Target, a bacterial ammonia monooxygenase or one domain of it: MAAISRVLRSVQGGRLMFWCPGCDGAHQVGVGEGSGPRWGYNGNPDAPTFTPSVLVTYNGADAGKDGAPPAVCHSFVTDGRIRFLADCTHALAGQTVPLPDFDGE

Starting design, a 65-residue minibinder: MKKKKLKLIAAFNLGGYDVTIYRDEDDDNGNDFAVISKSSNDHHRQIYFRFNPKKVKIKDLIAKV

The site was a stretch of the target's strands and the loops around them. The binder's fourth strand paired with the target's L55, T57 and N59 through backbone hydrogen bonds, while the binder's sheet covered target V11, R15, M17 and Q28. The binder's N-terminal loop reached over to target W19, F102 and D103. All structures and binding effects described here were computed, and none was measured.

The first design made two changes in the binder, A11Y and R50N. A11, on the first strand, had only grazed target R15, and R50, on the fourth, had grazed target N59. Predicted binding was far weaker, and no reliable complex emerged. Such light contacts did not explain the loss, and either change could have caused it, so the starting design was kept.

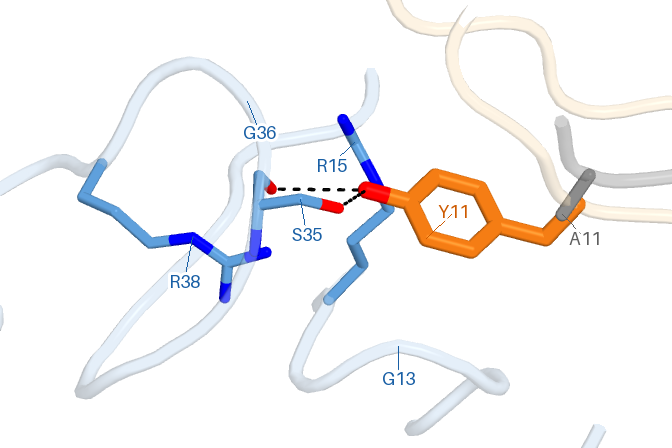
A11Y near target R15, S35 and R38, with the old side chain gray, the new one orange and target residues blue. The close-ups each come from a single predicted structure, whose polar contacts are dashed; the description keeps to bonds found in a majority of the models.

V35N replaced a valine on the binder's third strand that rested against target Q28. This design badly underperformed in silico, and the binder could not be placed with confidence. Valine is nonpolar and favors strands, so asparagine may have both unsettled the sheet and buried an amide without suitable partners.

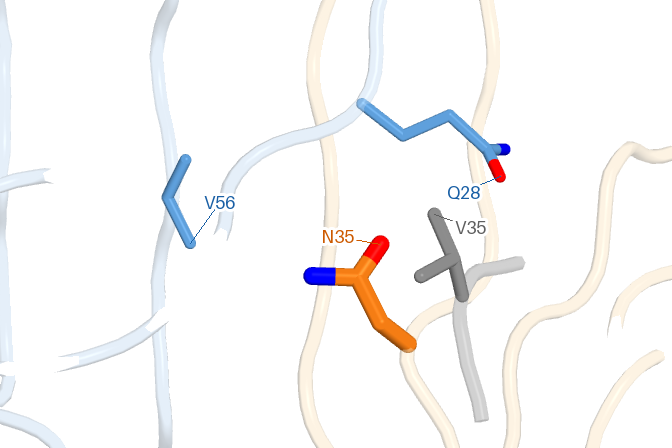
V35N beside target Q28 and V56.

R45Y altered a residue on the fourth strand that lay against target L55. Predicted binding was about the same, and the change was not kept. The tyrosine also met L55, and binder H44 added contacts with target P37 and R38. A ring could apparently stand in for the arginine's nonpolar stem.

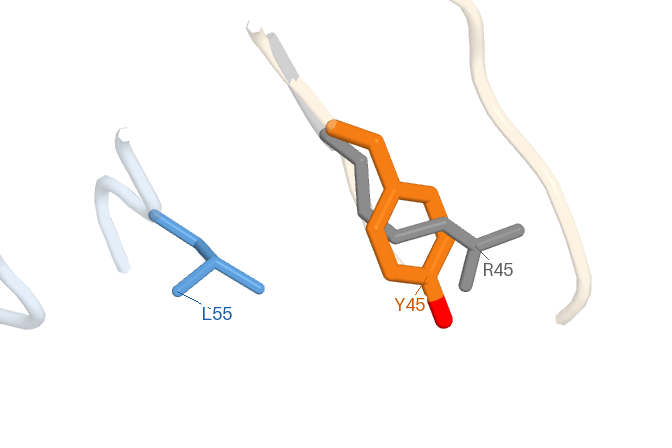
R45Y beside target L55.

On the second strand, Y22F removed the hydroxyl from a tyrosine that touched target V11 and M17 and hydrogen-bonded to target Q28. The change was expected neither to help nor to hurt, and tyrosine stayed. Phenylalanine kept the nonpolar contacts and reached target M1, while binder Q46 gained a hydrogen bond to Q28. The ring seemed sufficient here.

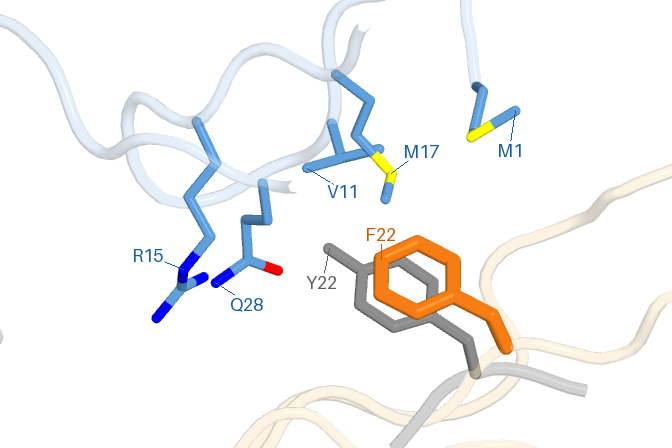
Y22F among target M1, V11, M17 and Q28.

The next design combined D18E with V35N. Binder D18, on the second strand, had hydrogen-bonded to target S35 and touched G36, and V35 had met target Q28. The pair fell far below the starting design in silico and gave no dependable model of the complex. Since V35N had done that alone, little could be learned about the glutamate.

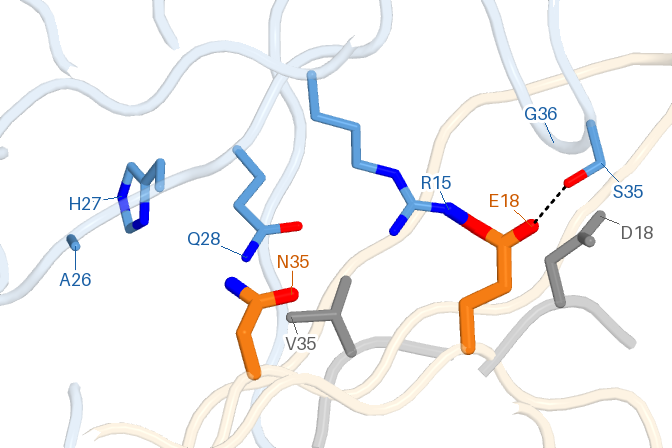
D18E and V35N with target R15, Q28, S35 and G36.

L8V and Q46N each shortened a binder side chain. L8, on the first strand, had touched target V11. Q46, within the paired strand, had lain against target W39, hydrogen-bonded to the backbone of Q28 and made backbone bonds with L55 and T57. Together the changes were expected to hurt, and they were dropped. Yet the valine still met V11 and the asparagine retained the glutamine's interactions. Binder D18 lost its bond to target S35, but the contacts offered no clear explanation.

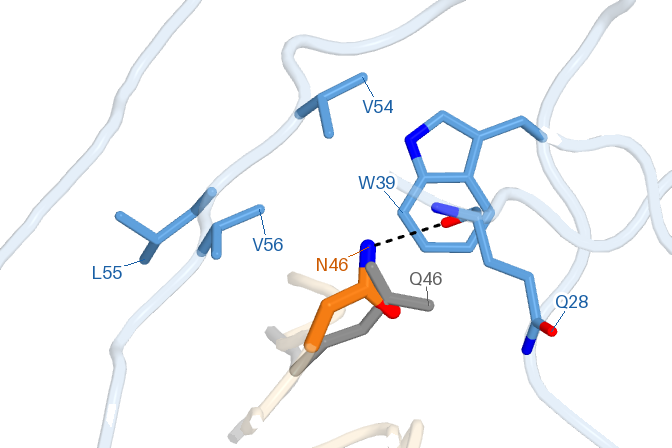
Q46N among target Q28, W39, L55 and V56.

Q46G took away the side chain that had reached target Q28 and W39. Predicted binding was much weaker. The binder adopted a different pose, with the glycine's backbone bonded to target T57 and N59 instead of L55 and T57. The glutamine had probably helped hold the strands in register, a job that flexible glycine was poorly suited to.

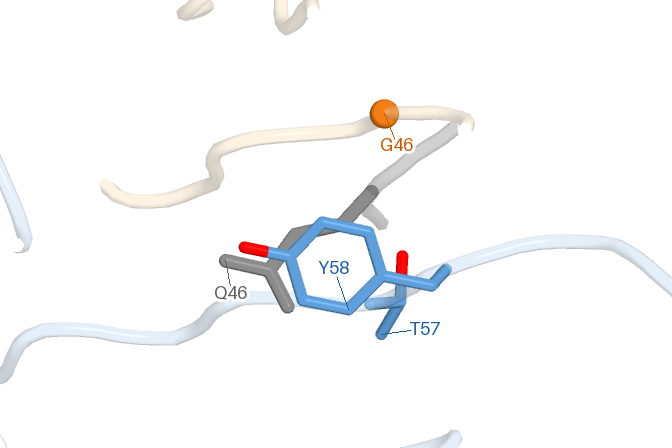
Q46G near target T57 and Y58, with the old binder laid onto the new pose.

K4R came together with N13M. Binder K4, in the N-terminal loop, had touched target W19, F102 and D103 and bonded to D103 through its own backbone, while N13, on the first strand, had brushed target S35. This design outperformed the start in silico and became the best design so far. Arginine preserved the lysine's contacts and added a hydrogen bond to the backbone of F102, whereas methionine still only brushed S35. The guanidinium group, a good hydrogen-bond donor and a good partner for aromatic rings, was the likelier source of the gain, though the changes were not separated.

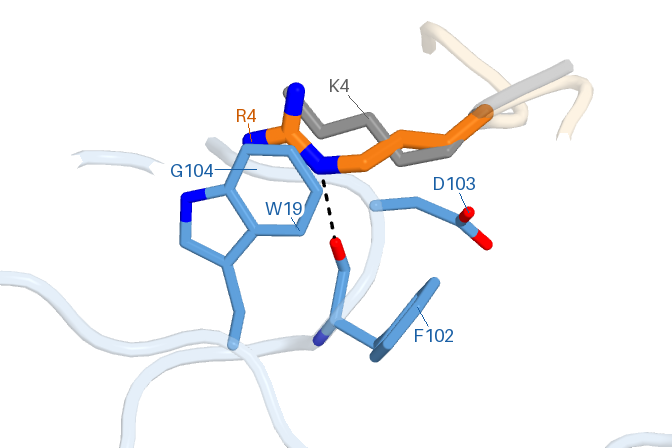
K4R with target W19, F102, D103 and G104.

K2Y and D18I were tried on that background. Binder K2 had been in faint contact with target D103, and D18 now formed a salt bridge with target R15 as well as contacting S35 and G36. Predicted binding weakened sharply, and both changes were discarded. In a different pose, the tyrosine found no lasting partner and the isoleucine lay against target R15 and Q28. Losing the carboxylate's polar bonds was a plausible cause, although K2Y may have contributed.

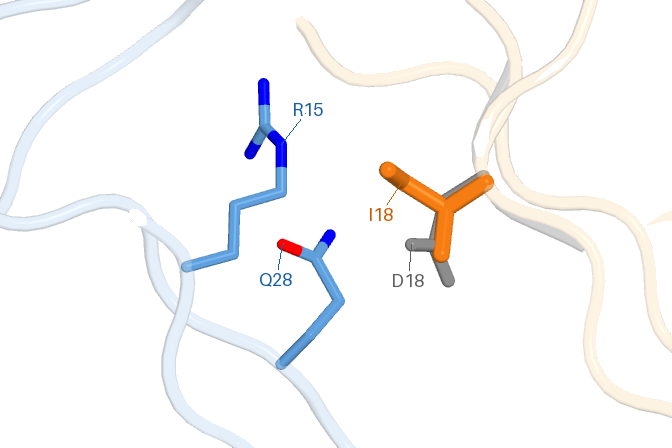
D18I near target R15 and Q28, with the old binder laid onto the new pose.

S37L enlarged a small residue on the third strand that sat against target P37. It was expected to hurt a great deal. The leucine reached target W39 as well as P37, but the pose shifted and binder R4 lost contacts with target F102 and D103. The extra bulk probably pushed the binder out of position.

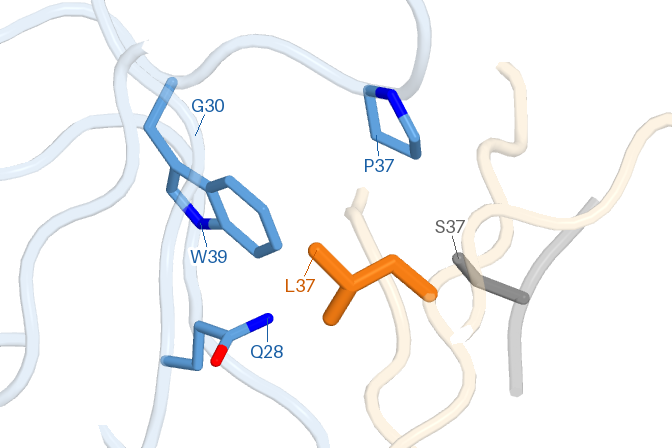
S37L beside target P37 and W39.

The following design carried L8A and H44V. Binder L8 had touched target V11 and Q12, and H44, on the fourth strand, had nestled among target P37, W39 and P52 with a hydrogen bond to the backbone of R38. The pair underperformed in silico and was set aside. Alanine no longer reached V11, and valine lost both P52 and the hydrogen bond. Either loss could have accounted for the result.

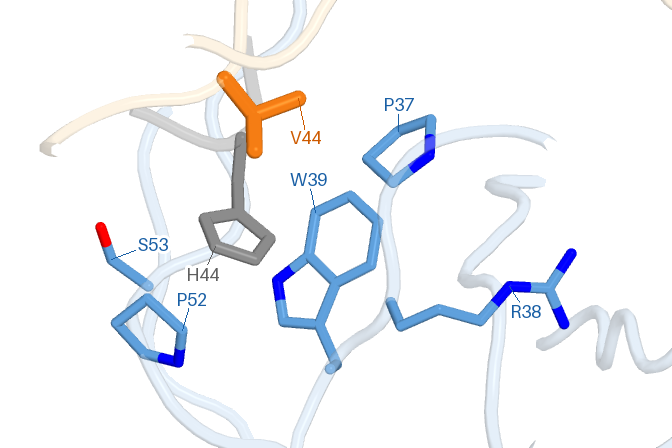
H44V among target P37, R38, W39 and P52.

R45K exchanged one basic side chain for another, at a binder position that touched target L55 and, in the best design so far, hydrogen-bonded to T57. Predicted binding hardly moved, so arginine remained. Lysine kept the L55 contact without the hydrogen bond. As with tyrosine, some nonpolar surface against L55 appeared to be enough.

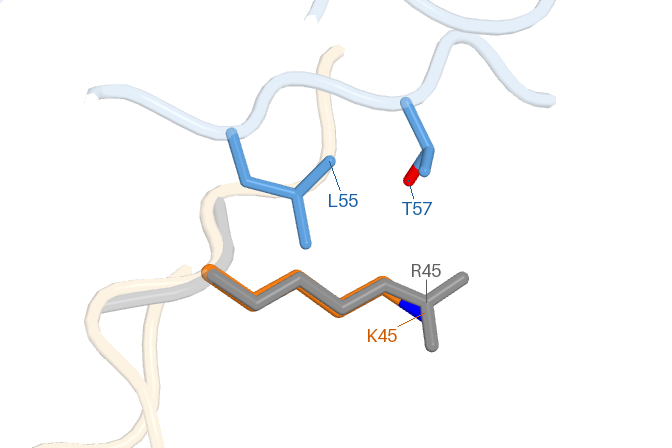
R45K beside target L55 and T57.

R4M put an uncharged chain in place of the binder arginine that engaged target W19, F102 and D103. Here predicted binding was weaker. Methionine touched only W19, and the hydrogen bonds to the target's tail were gone. This suggested that a long side chain also needed a basic tip to hold that acidic tail.

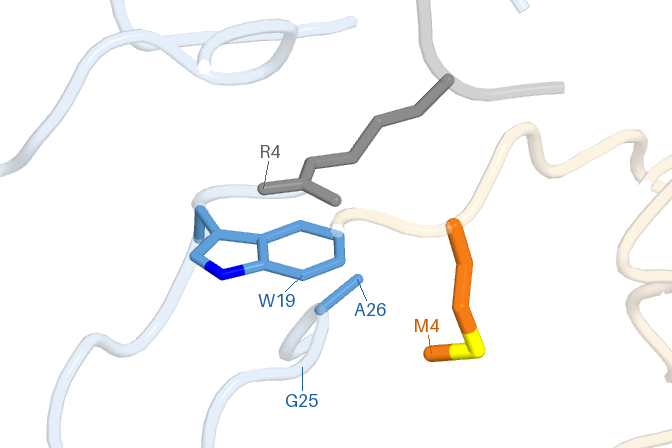
R4M near target W19 and A26, with the old binder laid onto the new pose.

R4Y changed the same arginine, this time alongside L6Y, where the binder's first strand had touched target M1. The double tyrosine was expected to hurt and was not retained. Y6 spread across target M1, W19, A26 and F102, but Y4, like methionine before it, kept only W19. Release of the tail may again have been responsible, which left the effect of Y6 uncertain.

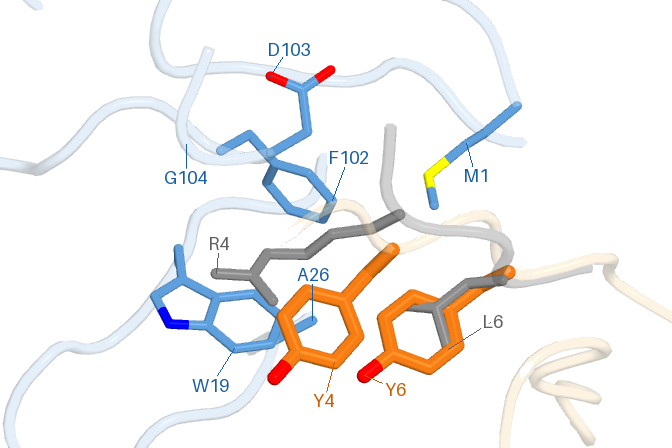
R4Y and L6Y with target M1, W19, A26, F102 and D103.

I47V trimmed a methyl group from a residue in the paired strand that only skimmed target T57 and N59. Predicted binding was stronger, making this the best design so far, with K4R and N13M carried along. Valine lightly touched target Y58 and G60 too. Binder Q46 gained a hydrogen bond to target Q28, while D18 traded its bonds to R15 and S35 for one to the backbone of G36. The smaller side chain may have let the strand settle more comfortably, but the contacts did not establish why.

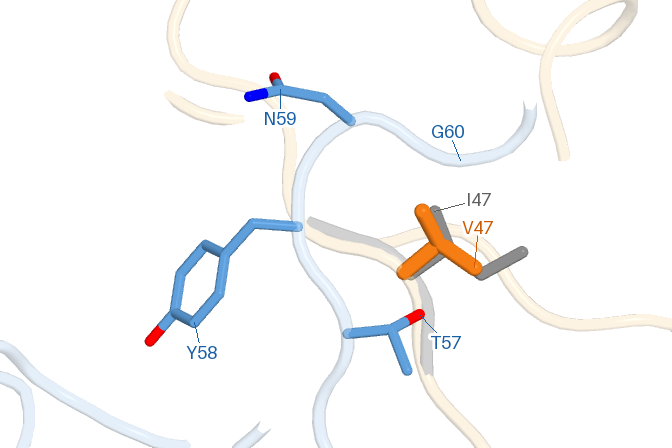
I47V alongside target T57, Y58, N59 and G60.

D18K was then paired with F49W. Binder D18 had been bonded to the backbone of target G36, and F49, on the fourth strand, had rested on target N59 and G60. This design underperformed by a wide margin in silico, with no convincing placement on the target, and was dropped. Lysine could have been repelled by target R15, or tryptophan could have crowded the loop.

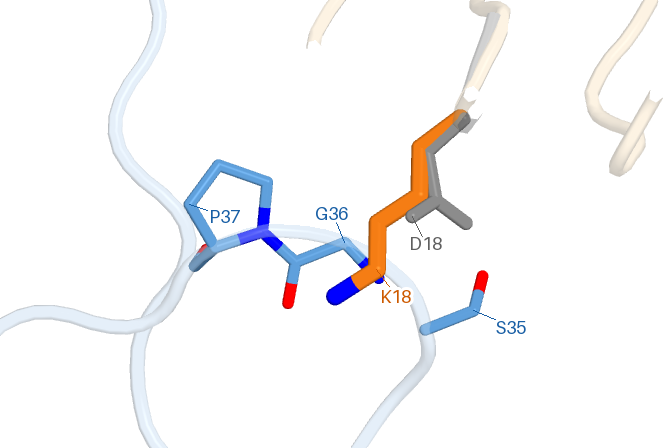
D18K near target S35, G36 and P37, with the variant laid onto the earlier design's pose.

L6M was combined with K38F. Binder L6 had touched target M1, while K38, on the third strand, had no consistent contact with the target. The pair was expected to help, and both changes were kept. Methionine reached target M17 and A26 in addition to M1, and phenylalanine just grazed target P37. Binder D18 regained its bonds to target R15 and S35, and M13 settled against S35. A flexible chain filling a nonpolar patch was a reasonable explanation, but neither change was tested alone.

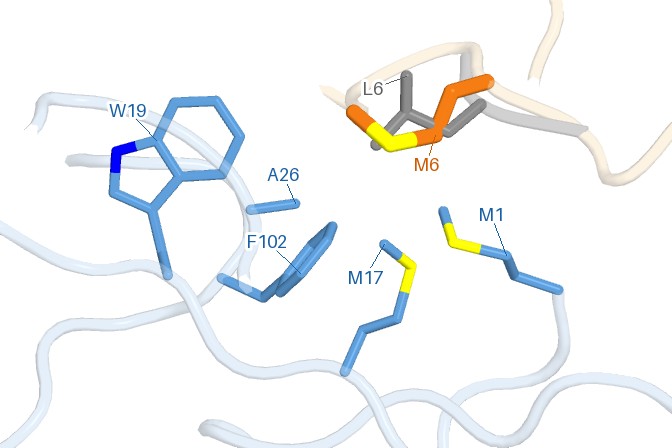
L6M among target M1, M17, W19, A26 and F102.

That design was the best overall. With K4R, L6M, N13M, K38F and I47V, its predicted binding was far stronger than that of the start, and its interface was modelled with confidence.

Final design: MKKRKMKLIAAFMLGGYDVTIYRDEDDDNGNDFAVISFSSNDHHRQVYFRFNPKKVKIKDLIAKV

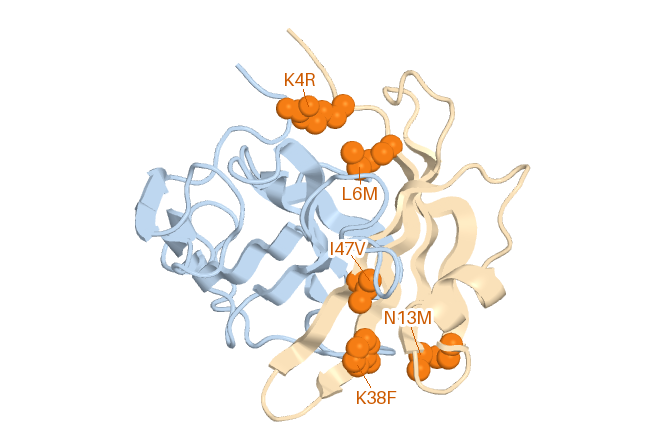
The final complex, with the target pale blue, the binder pale orange and side chains that differ from the start as orange spheres.

The predictions favored a binder that paired a strand with target L55, T57 and N59, using the backbones of Q46 and Y48. Glutamine at binder position 46 reached target Q28 and W39, and valine was preferred to isoleucine at 47. Elsewhere they favored a basic residue at binder position 4 for the target's tail, valine at 35 against target Q28, and a small residue at 37 against target P37. Less certainly, because the changes came in pairs, they favored methionine at 6 and leucine at 8 for the target's nonpolar patch, aspartate at 18 near target R15 and S35, and histidine at 44 beside target W39. Binder position 22 accepted tyrosine or phenylalanine, and 45 accepted arginine, lysine or tyrosine. The predictions argued against an uncharged residue at 4, and most strongly against asparagine at 35, leucine's bulk at 37 and glycine at 46.